Designing a nanobody against a sesame ribonuclease H protein

How does a binder grip a surface where greasy side chains lie among amides and charges? It has to shield the hydrocarbon from water while finding partners for any polar groups it buries. That is the problem posed by a largely helical site on the target, a ribonuclease H protein from Sesamum.

The target sequence: MKVKWNKPDRGRIKINTDGASKGNPGPSGAGGIARDEKGVAIFAFYEFIGEATNMYAEIFGLFKALQVCQNENIDLIWIKVDAVNLIRLIKEPSKGHRSLQHMLSHINLFLKIVEFKITHIYREGNKTADHLANFACSTKSSKVYREDELHGHITGILKCDSLGIPYIRTK

The starting nanobody: EVQLVESGGGLVQPGGSLRLSCAASGGTSGNSITGWFRQAPGKEREFVAAILWRNGRTAYADSVKGRFTISADNSKNTAYLQMNSLKPEDTAVYYCAKLQNLAQEDWGQGTLVTVSS

Co-folded model of the target and the binder:
């Protein structure tokens, strides 16, 4: 099987991302999902980051999503995050901690050259990204899903989380 | 691995023009971004211009919009920065960089541009 991403004329791709950290700093993960204008998933991911702060994990989630966008030739995007501080740092990257500057500079370069919007959303509108981030953190694993892989794997992850499997734990 | 060679720097009077070139060698991806950055003495490196190889979309720093033009020749794996209406504050070492997958960056060694009477 082969896949050729030729400009599918589907308008703006909507991207949700989130980061999770068990402690600040602590074991961390990031997750995200991208959908076309009809709500069909284009890609999704989760990635274990290792030891990081909450802010690092949130920025890493966006960084990873845009990395996939560049790799998949997606250049018309709408970024949706539930962290207002992330939006502020994208607009004023010099205000970020020095340890964040490498990711911020790459994010900003990509965003200068693509057509994008970025908006805040409430937590309930970001549940899939949040679930993926926590899954990566809890399982210490990473994966990027594209096309046909999305159907079974993402559904399984979401079902495990909705059944309250205790590996997530609370404090 | 990509190696980048800059050329075209030099001394020019205010109001003059220069064209910088950034020739790439080695393997490359059609979805990479090539950019120009500059660093003046005592200052941080700053973004100047960028181009997306696949579709030719460009971006410019506000300080150079309307004066500088970035372009690319895919057949030669070379990006160009045409710099017009140069000002003394454009004096800097200019670097080209290639960014693939937002994580893999390659930099040239830089070329000096001096704008002075």
């Amino acid at each position: 099987m082969k896949v050729k991403w030729n400009k599918p004329d589907r308008g703006r791709i909507k991207i949700n991302t989130d980061g999770a950290s068990k402690g600040n700093p602590g074991p961390s993960g990031a997750g995200g999902i991208a959908r076309d204008e009809k709500g069909v998933a284009i890609f999704a991911f989760y990635e274990f980051i290792g030891e990081a702060t909450n802010m690092y994990a949130e920025i890493f989630g966006l960084f990873k999503a845009l990395q996939v966008c560049q790799n998949e030739n997606i250049d018309l995007i709408w970024i949706k995050v539930d962290a207002v501080n992330l939006i502020r740092l994208i607009k004023e990257p010099s205000k970020g901690h020095r340890s964040l500057q490498h990711m911020l500079s790459h994010i900003n370069l990509f965003l200068k050259i693509v057509e994008f919007k970025i908006t805040h959303i409430y937590r309930e509108g970001n549940k899939t990204a949040d679930h993926l981030a926590n899954f990566a953190c809890s399982t210490k694993s990473s994966k990027v899903y594209r096309e046909d892989e999305l159907h079974g794997h993402i559904t399984g992850i979401l079902k495990c989380d909705s059944l309250g499997i205790p590996y997530i734990r609370t404090k | 691995e990509v190696q980048l060679v800059e050329s075209g720097g030099g001394l020019v009077q205010p109001g003059g023009s220069l064209r910088l070139s950034c020739a790439a060698s080695g393997g490359t991806s059609g979805n990479s971004i090539t950019g120009w950055f500059r660093q003046a003495p005592g200052k941080e490196r700053e973004f100047v211009a960028a181009i997306l190889w696949r579709n030719g979309r460009t971006a410019y720093a506000d300080s150079v919009k309307g004066r500088f033009t970035i372009s690319a020749d895919n057949s030669k794996n070379t990006a160009y920065l045409q710099m017009n209406s140069l000002k003394p504050e454009d004096t800097a070492v200019y670097y080209c960089a290639k960014l693939q997958n937002l994580a893999q960056e390659d930099w040239g060694q830089g070329t000096l541009v001096t704008v002075s009477s």

Every structure here, and every gain, loss or tie, is computed rather than measured. Numbering runs sequentially along each chain and follows no antibody scheme. Each mutant is made from, and compared with, the incumbent, the best design so far.

Does I51L, at a CDR2 isoleucine that only grazes target Ile113, tend to improve or spoil predicted binding? It seems to do neither, and the incumbent stays. Leucine makes the same marginal contact, so the side chain's branching probably matters little here.

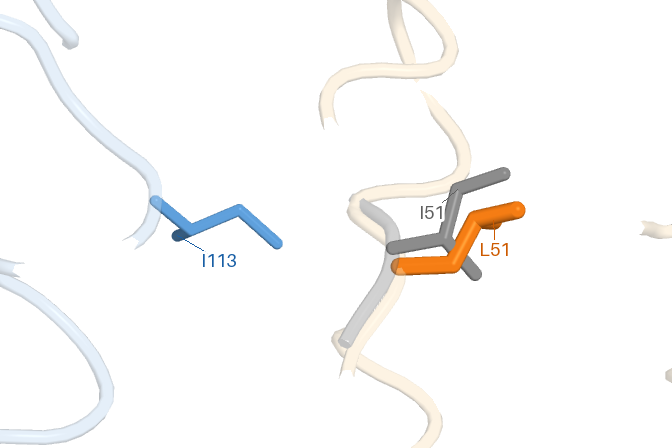
I51L beside target Ile113, with the old side chain gray, the new one orange and the target's residues blue. Each close-up shows one of several predicted models, with close polar atoms joined by dashes; the text follows the consensus of the predictions, so the two can differ.

What is the expected outcome of L99W, where the CDR3 leucine rests on target His106 and Leu109 and hydrogen-bonds through its backbone to target Gln70? Probably unchanged binding, so it is not kept. Tryptophan retains the packing and bonds to His106, but the Gln70 bond goes. These changes, with some added packing elsewhere, may cancel out.

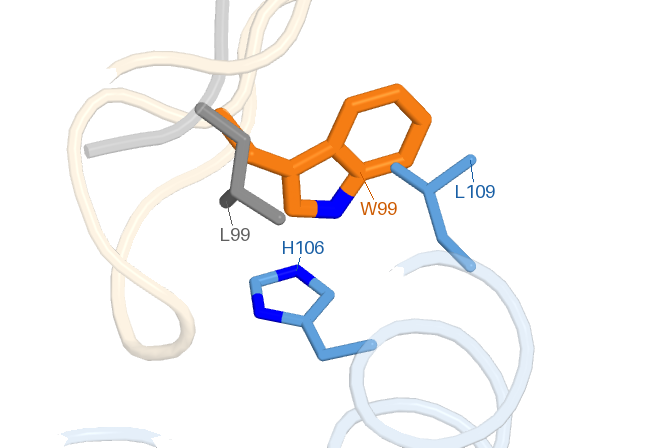
L99W with target His106 and Leu109.

Could L99R, putting a charge against the same target His106 and Leu109, give a tighter hold? No, a looser hold is predicted. Arginine still lies against both and hydrogen-bonds to target Ser105, but backbone bonds from this position to target Gln70 and from binder Asn101 to target Gln67 disappear. A charge may be costly on this partly greasy patch.

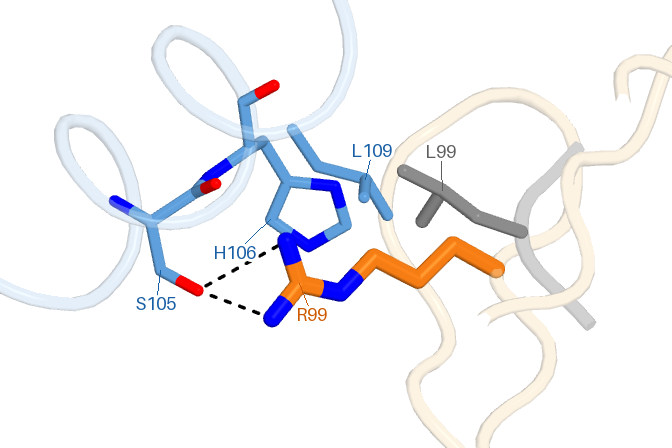
L99R with target Ser105, His106 and Leu109.

Is I33H, at a CDR1 isoleucine nestled against target Leu109, Phe110 and Ile113, predicted to improve or spoil binding? It tends to spoil it badly. The mutant cannot be placed reliably on the target, so its contacts are unknown. A polar ring plausibly suits this hydrophobic cluster poorly.

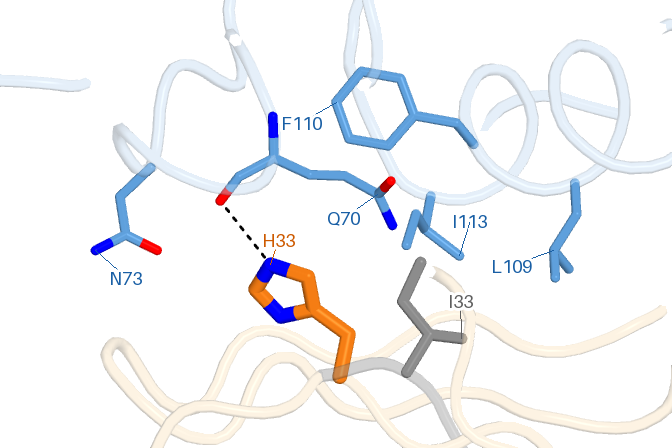
I33H with target Gln70, Asn73, Leu109, Phe110 and Ile113.

What should we expect of L99Y, again replacing the leucine over target His106 and Leu109? Improved binding is predicted, and this mutant becomes the incumbent. Tyrosine keeps both contacts and the backbone bond to target Gln70. Its ring may fit the surface better, though the contacts alone do not explain the gain. Binder Asn101 loses its bond to target Gln67 here too, so that loss hardly accounts for arginine's result.

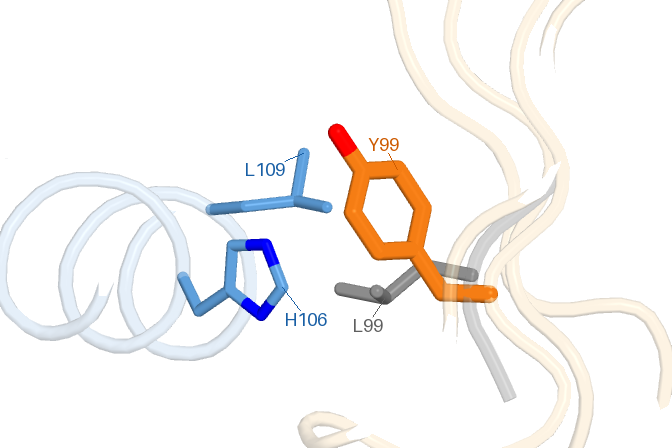
L99Y with target His106 and Leu109.

Could E105L tighten the hold, given that this CDR3 glutamate leans on target His106 and hydrogen-bonds to it? No, the modelled hold is looser. Leucine finds no lasting contact with the target, which suggests that the position needs reach and a polar tip.

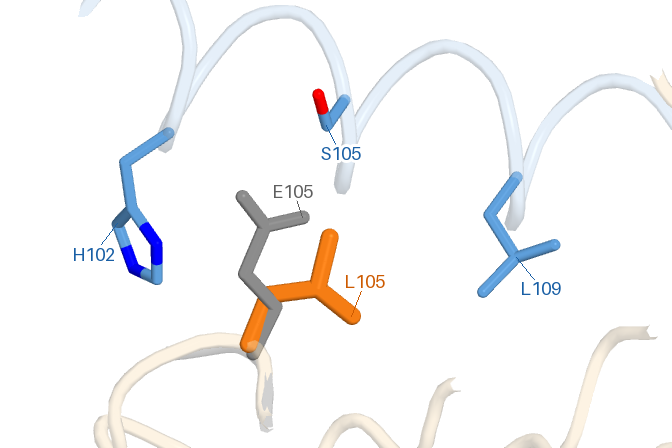
E105L, the old binder laid onto the new pose, with target His102, Ser105 and Leu109.

In CDR3, Leu102 touches target Phe63, Leu66, Gln67, His106 and Phe110, and its backbone bonds to target Gln70 and His106. Does L102P tend to improve or spoil binding? It is predicted to spoil it. Proline keeps only the Phe63 and Gln67 contacts, and binder Asn55 loses its bond to target Asp75. Proline's short ring, rigid backbone and missing amide hydrogen may all contribute.

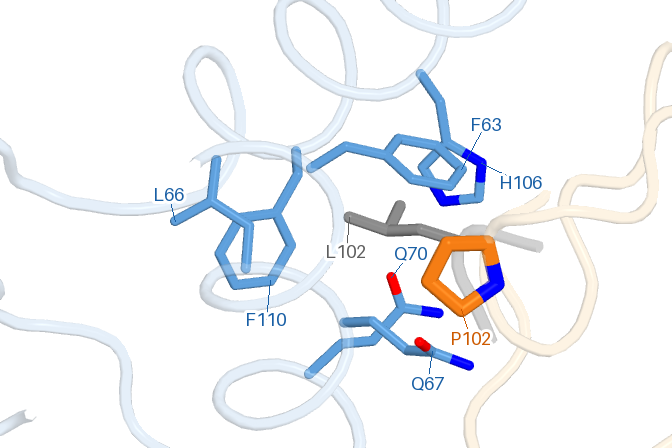
L102P with target Phe63, Leu66, Gln67, Gln70, His106 and Phe110.

What is the expected outcome of A59Q, at a CDR2 alanine set against target Lys112 and Ile113? Probably greatly diminished binding. Glutamine gains a hydrogen bond to the Lys112 backbone but leaves Ile113, and binder Arg57 loses its bond to the Ile113 backbone. The longer side chain likely disturbs a close fit.

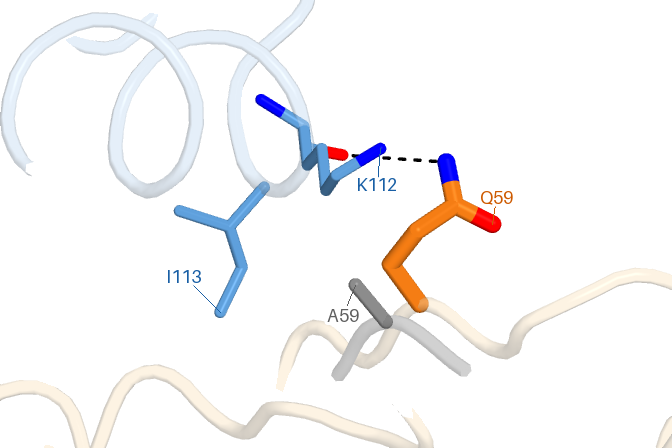
A59Q with target Lys112 and Ile113.

Could N55H, replacing a CDR2 asparagine that hydrogen-bonds to target Asp75, give a firmer grip? No, the computed grip is weaker. Histidine gives up that bond and settles against target Asn73, while binder Asn31 loses contacts with target Gln70 and Asn71. New packing elsewhere apparently fails to repay the lost hydrogen bonds.

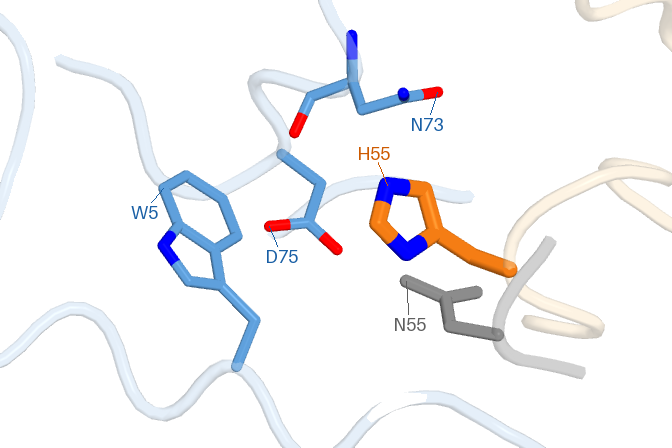
N55H with target Trp5, Asn73 and Asp75.

Does Y99G, removing the CDR3 ring from target His106 and Leu109, tend to help or harm predicted binding? It harms it severely. Glycine merely brushes target Gln70, and binder Asn31 loses hydrogen bonds to target Gln70 and Asn71. A side chain here probably both covers the helix and steadies the neighbouring loops.

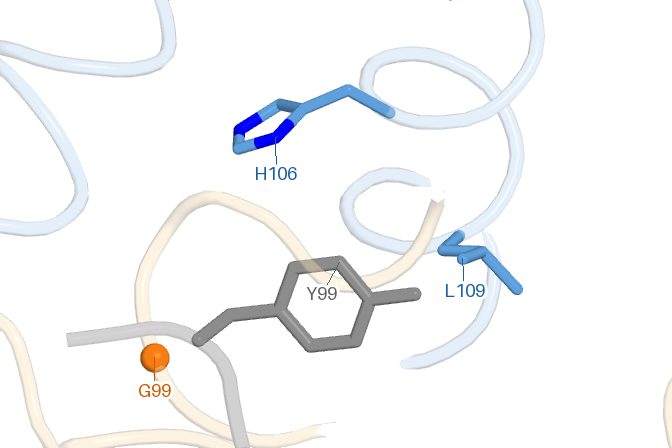
Y99G with target His106 and Leu109.

What is expected of L52W, at a CDR2 leucine whose only partner is target Ile113? Probably much improved binding, and the mutation joins L99Y in the incumbent. Tryptophan keeps Ile113 and also reaches target Gln70, Asn73, Asp75, Phe110 and Val114. Binder Asn55 gains a hydrogen bond to Asn73, and binder Arg57 a salt bridge with Asp75. The broad indole seems to fill space that leucine leaves open, helping its polar neighbours engage.

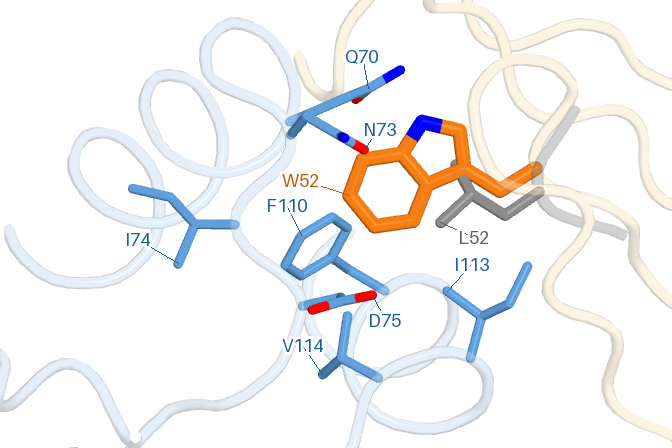
L52W with target Gln70, Asn73, Ile74, Asp75, Phe110, Ile113 and Val114.

Could A103G, deleting a CDR3 methyl group that touches target Phe63, give a tighter hold? Yes, a tighter hold is predicted, and the incumbent takes on this mutation too. The glycine backbone bonds to target His106, while the backbone of binder Leu102 switches from His106 to target Gln67. Glycine's flexibility may let the loop settle more comfortably.

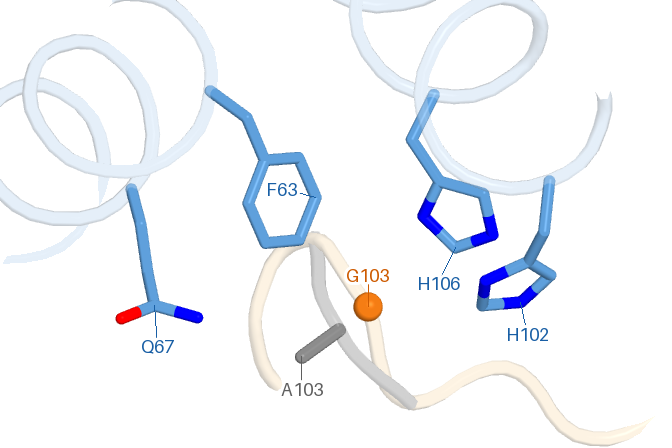
A103G with target Phe63, Gln67, His102 and His106.

Binder Leu102 now lies against target Leu66, Gln67, His106 and Phe110, with backbone bonds to target Gln67 and Gln70. Does L102Y tend to improve or spoil binding? The prediction is that it spoils it. Tyrosine trades those contacts for packing and a hydrogen bond with target Asn71, and binder Gln100 loses its backbone bond to Gln70. The ring is probably too bulky for leucine's niche.

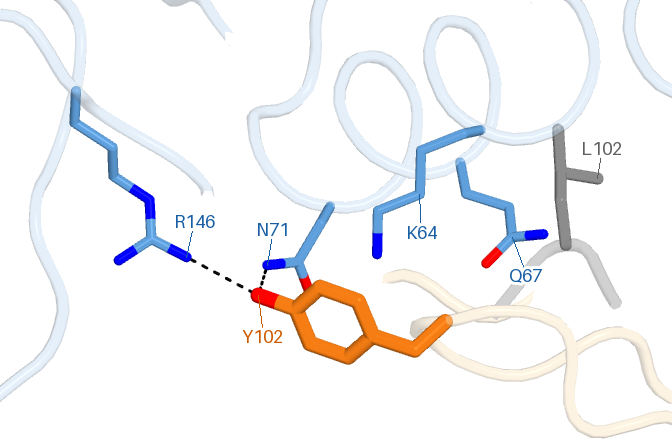
L102Y, the old binder laid onto the new pose, with target Lys64, Gln67, Asn71 and Arg146.

What is the expected outcome of A50G, at a CDR2 alanine that scarcely reaches target Leu109 and Ile113? Probably unchanged binding, so alanine stays. Glycine still skims Ile113, and the methyl group appears to contribute little.

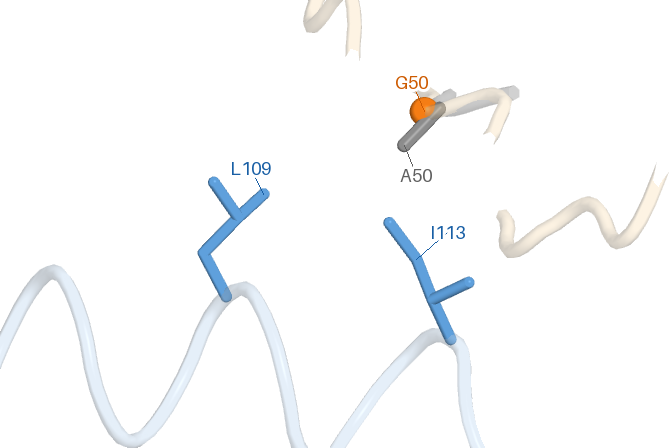
A50G with target Leu109 and Ile113.

Could E105R tighten the hold by reversing the charge of the CDR3 glutamate, now bonded to target His102 and His106? No, the predicted hold stays similar, and the incumbent stands. Arginine rests on His106 and hydrogen-bonds to target Ser105 instead. Set beside leucine's result, this suggests that length and polarity matter more than the sign of the charge.

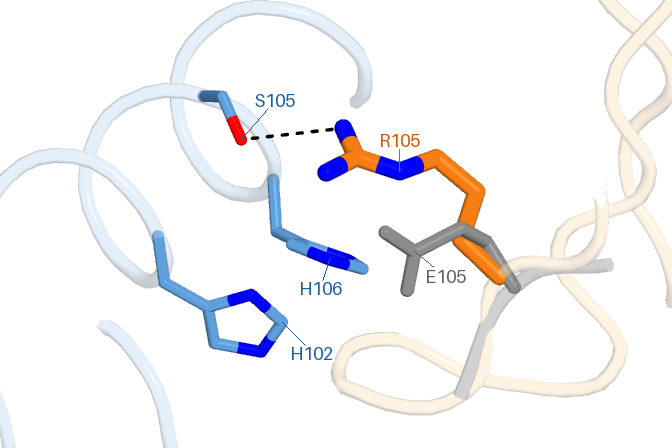
E105R with target His102, Ser105 and His106.

The best design overall is L52W/L99Y/A103G, with a confidently modelled interface and far better predicted binding than the start.

Its sequence: EVQLVESGGGLVQPGGSLRLSCAASGGTSGNSITGWFRQAPGKEREFVAAIWWRNGRTAYADSVKGRFTISADNSKNTAYLQMNSLKPEDTAVYYCAKYQNLGQEDWGQGTLVTVSS

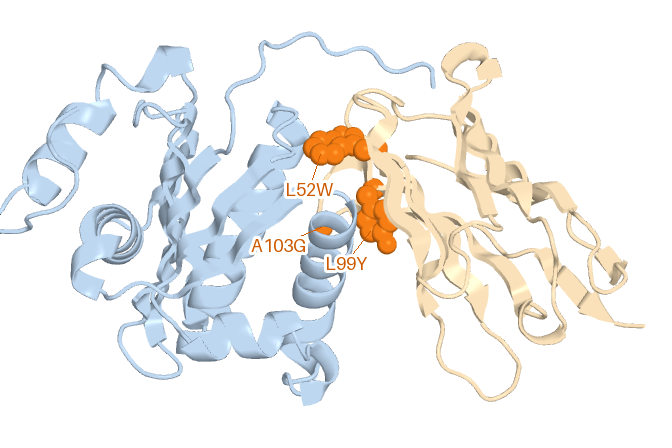
The whole final complex, target pale blue and binder pale orange, with the side chains changed by L52W/L99Y/A103G as orange spheres.

So what does this target want from a binder? The predictions favor hydrophobic side chains sized to their places. Binder Trp52 spans the area from target Phe110 and Ile113 to the Asn73 loop, and binder Ile33 meets the same greasy pair. Binder Tyr99 covers target His106 and Leu109, while binder Leu102 fits against target Leu66 and Phe110. Around this core they favor a small Ala59, a flexible Gly103 and a long polar residue at 105 in the binder, with its Asn55 and Arg57 engaging target Asp75 and its CDR3 backbone bonding to target Gln67, Gln70 and His106.

In the binder, the predictions disfavor histidine at 33 or 55, glutamine's bulk at 59, arginine or glycine at 99, proline or tyrosine at 102, and leucine at 105. Several of these make a new hydrogen bond and still fare worse, so such a bond appears to be a poor trade for a fit that is already close.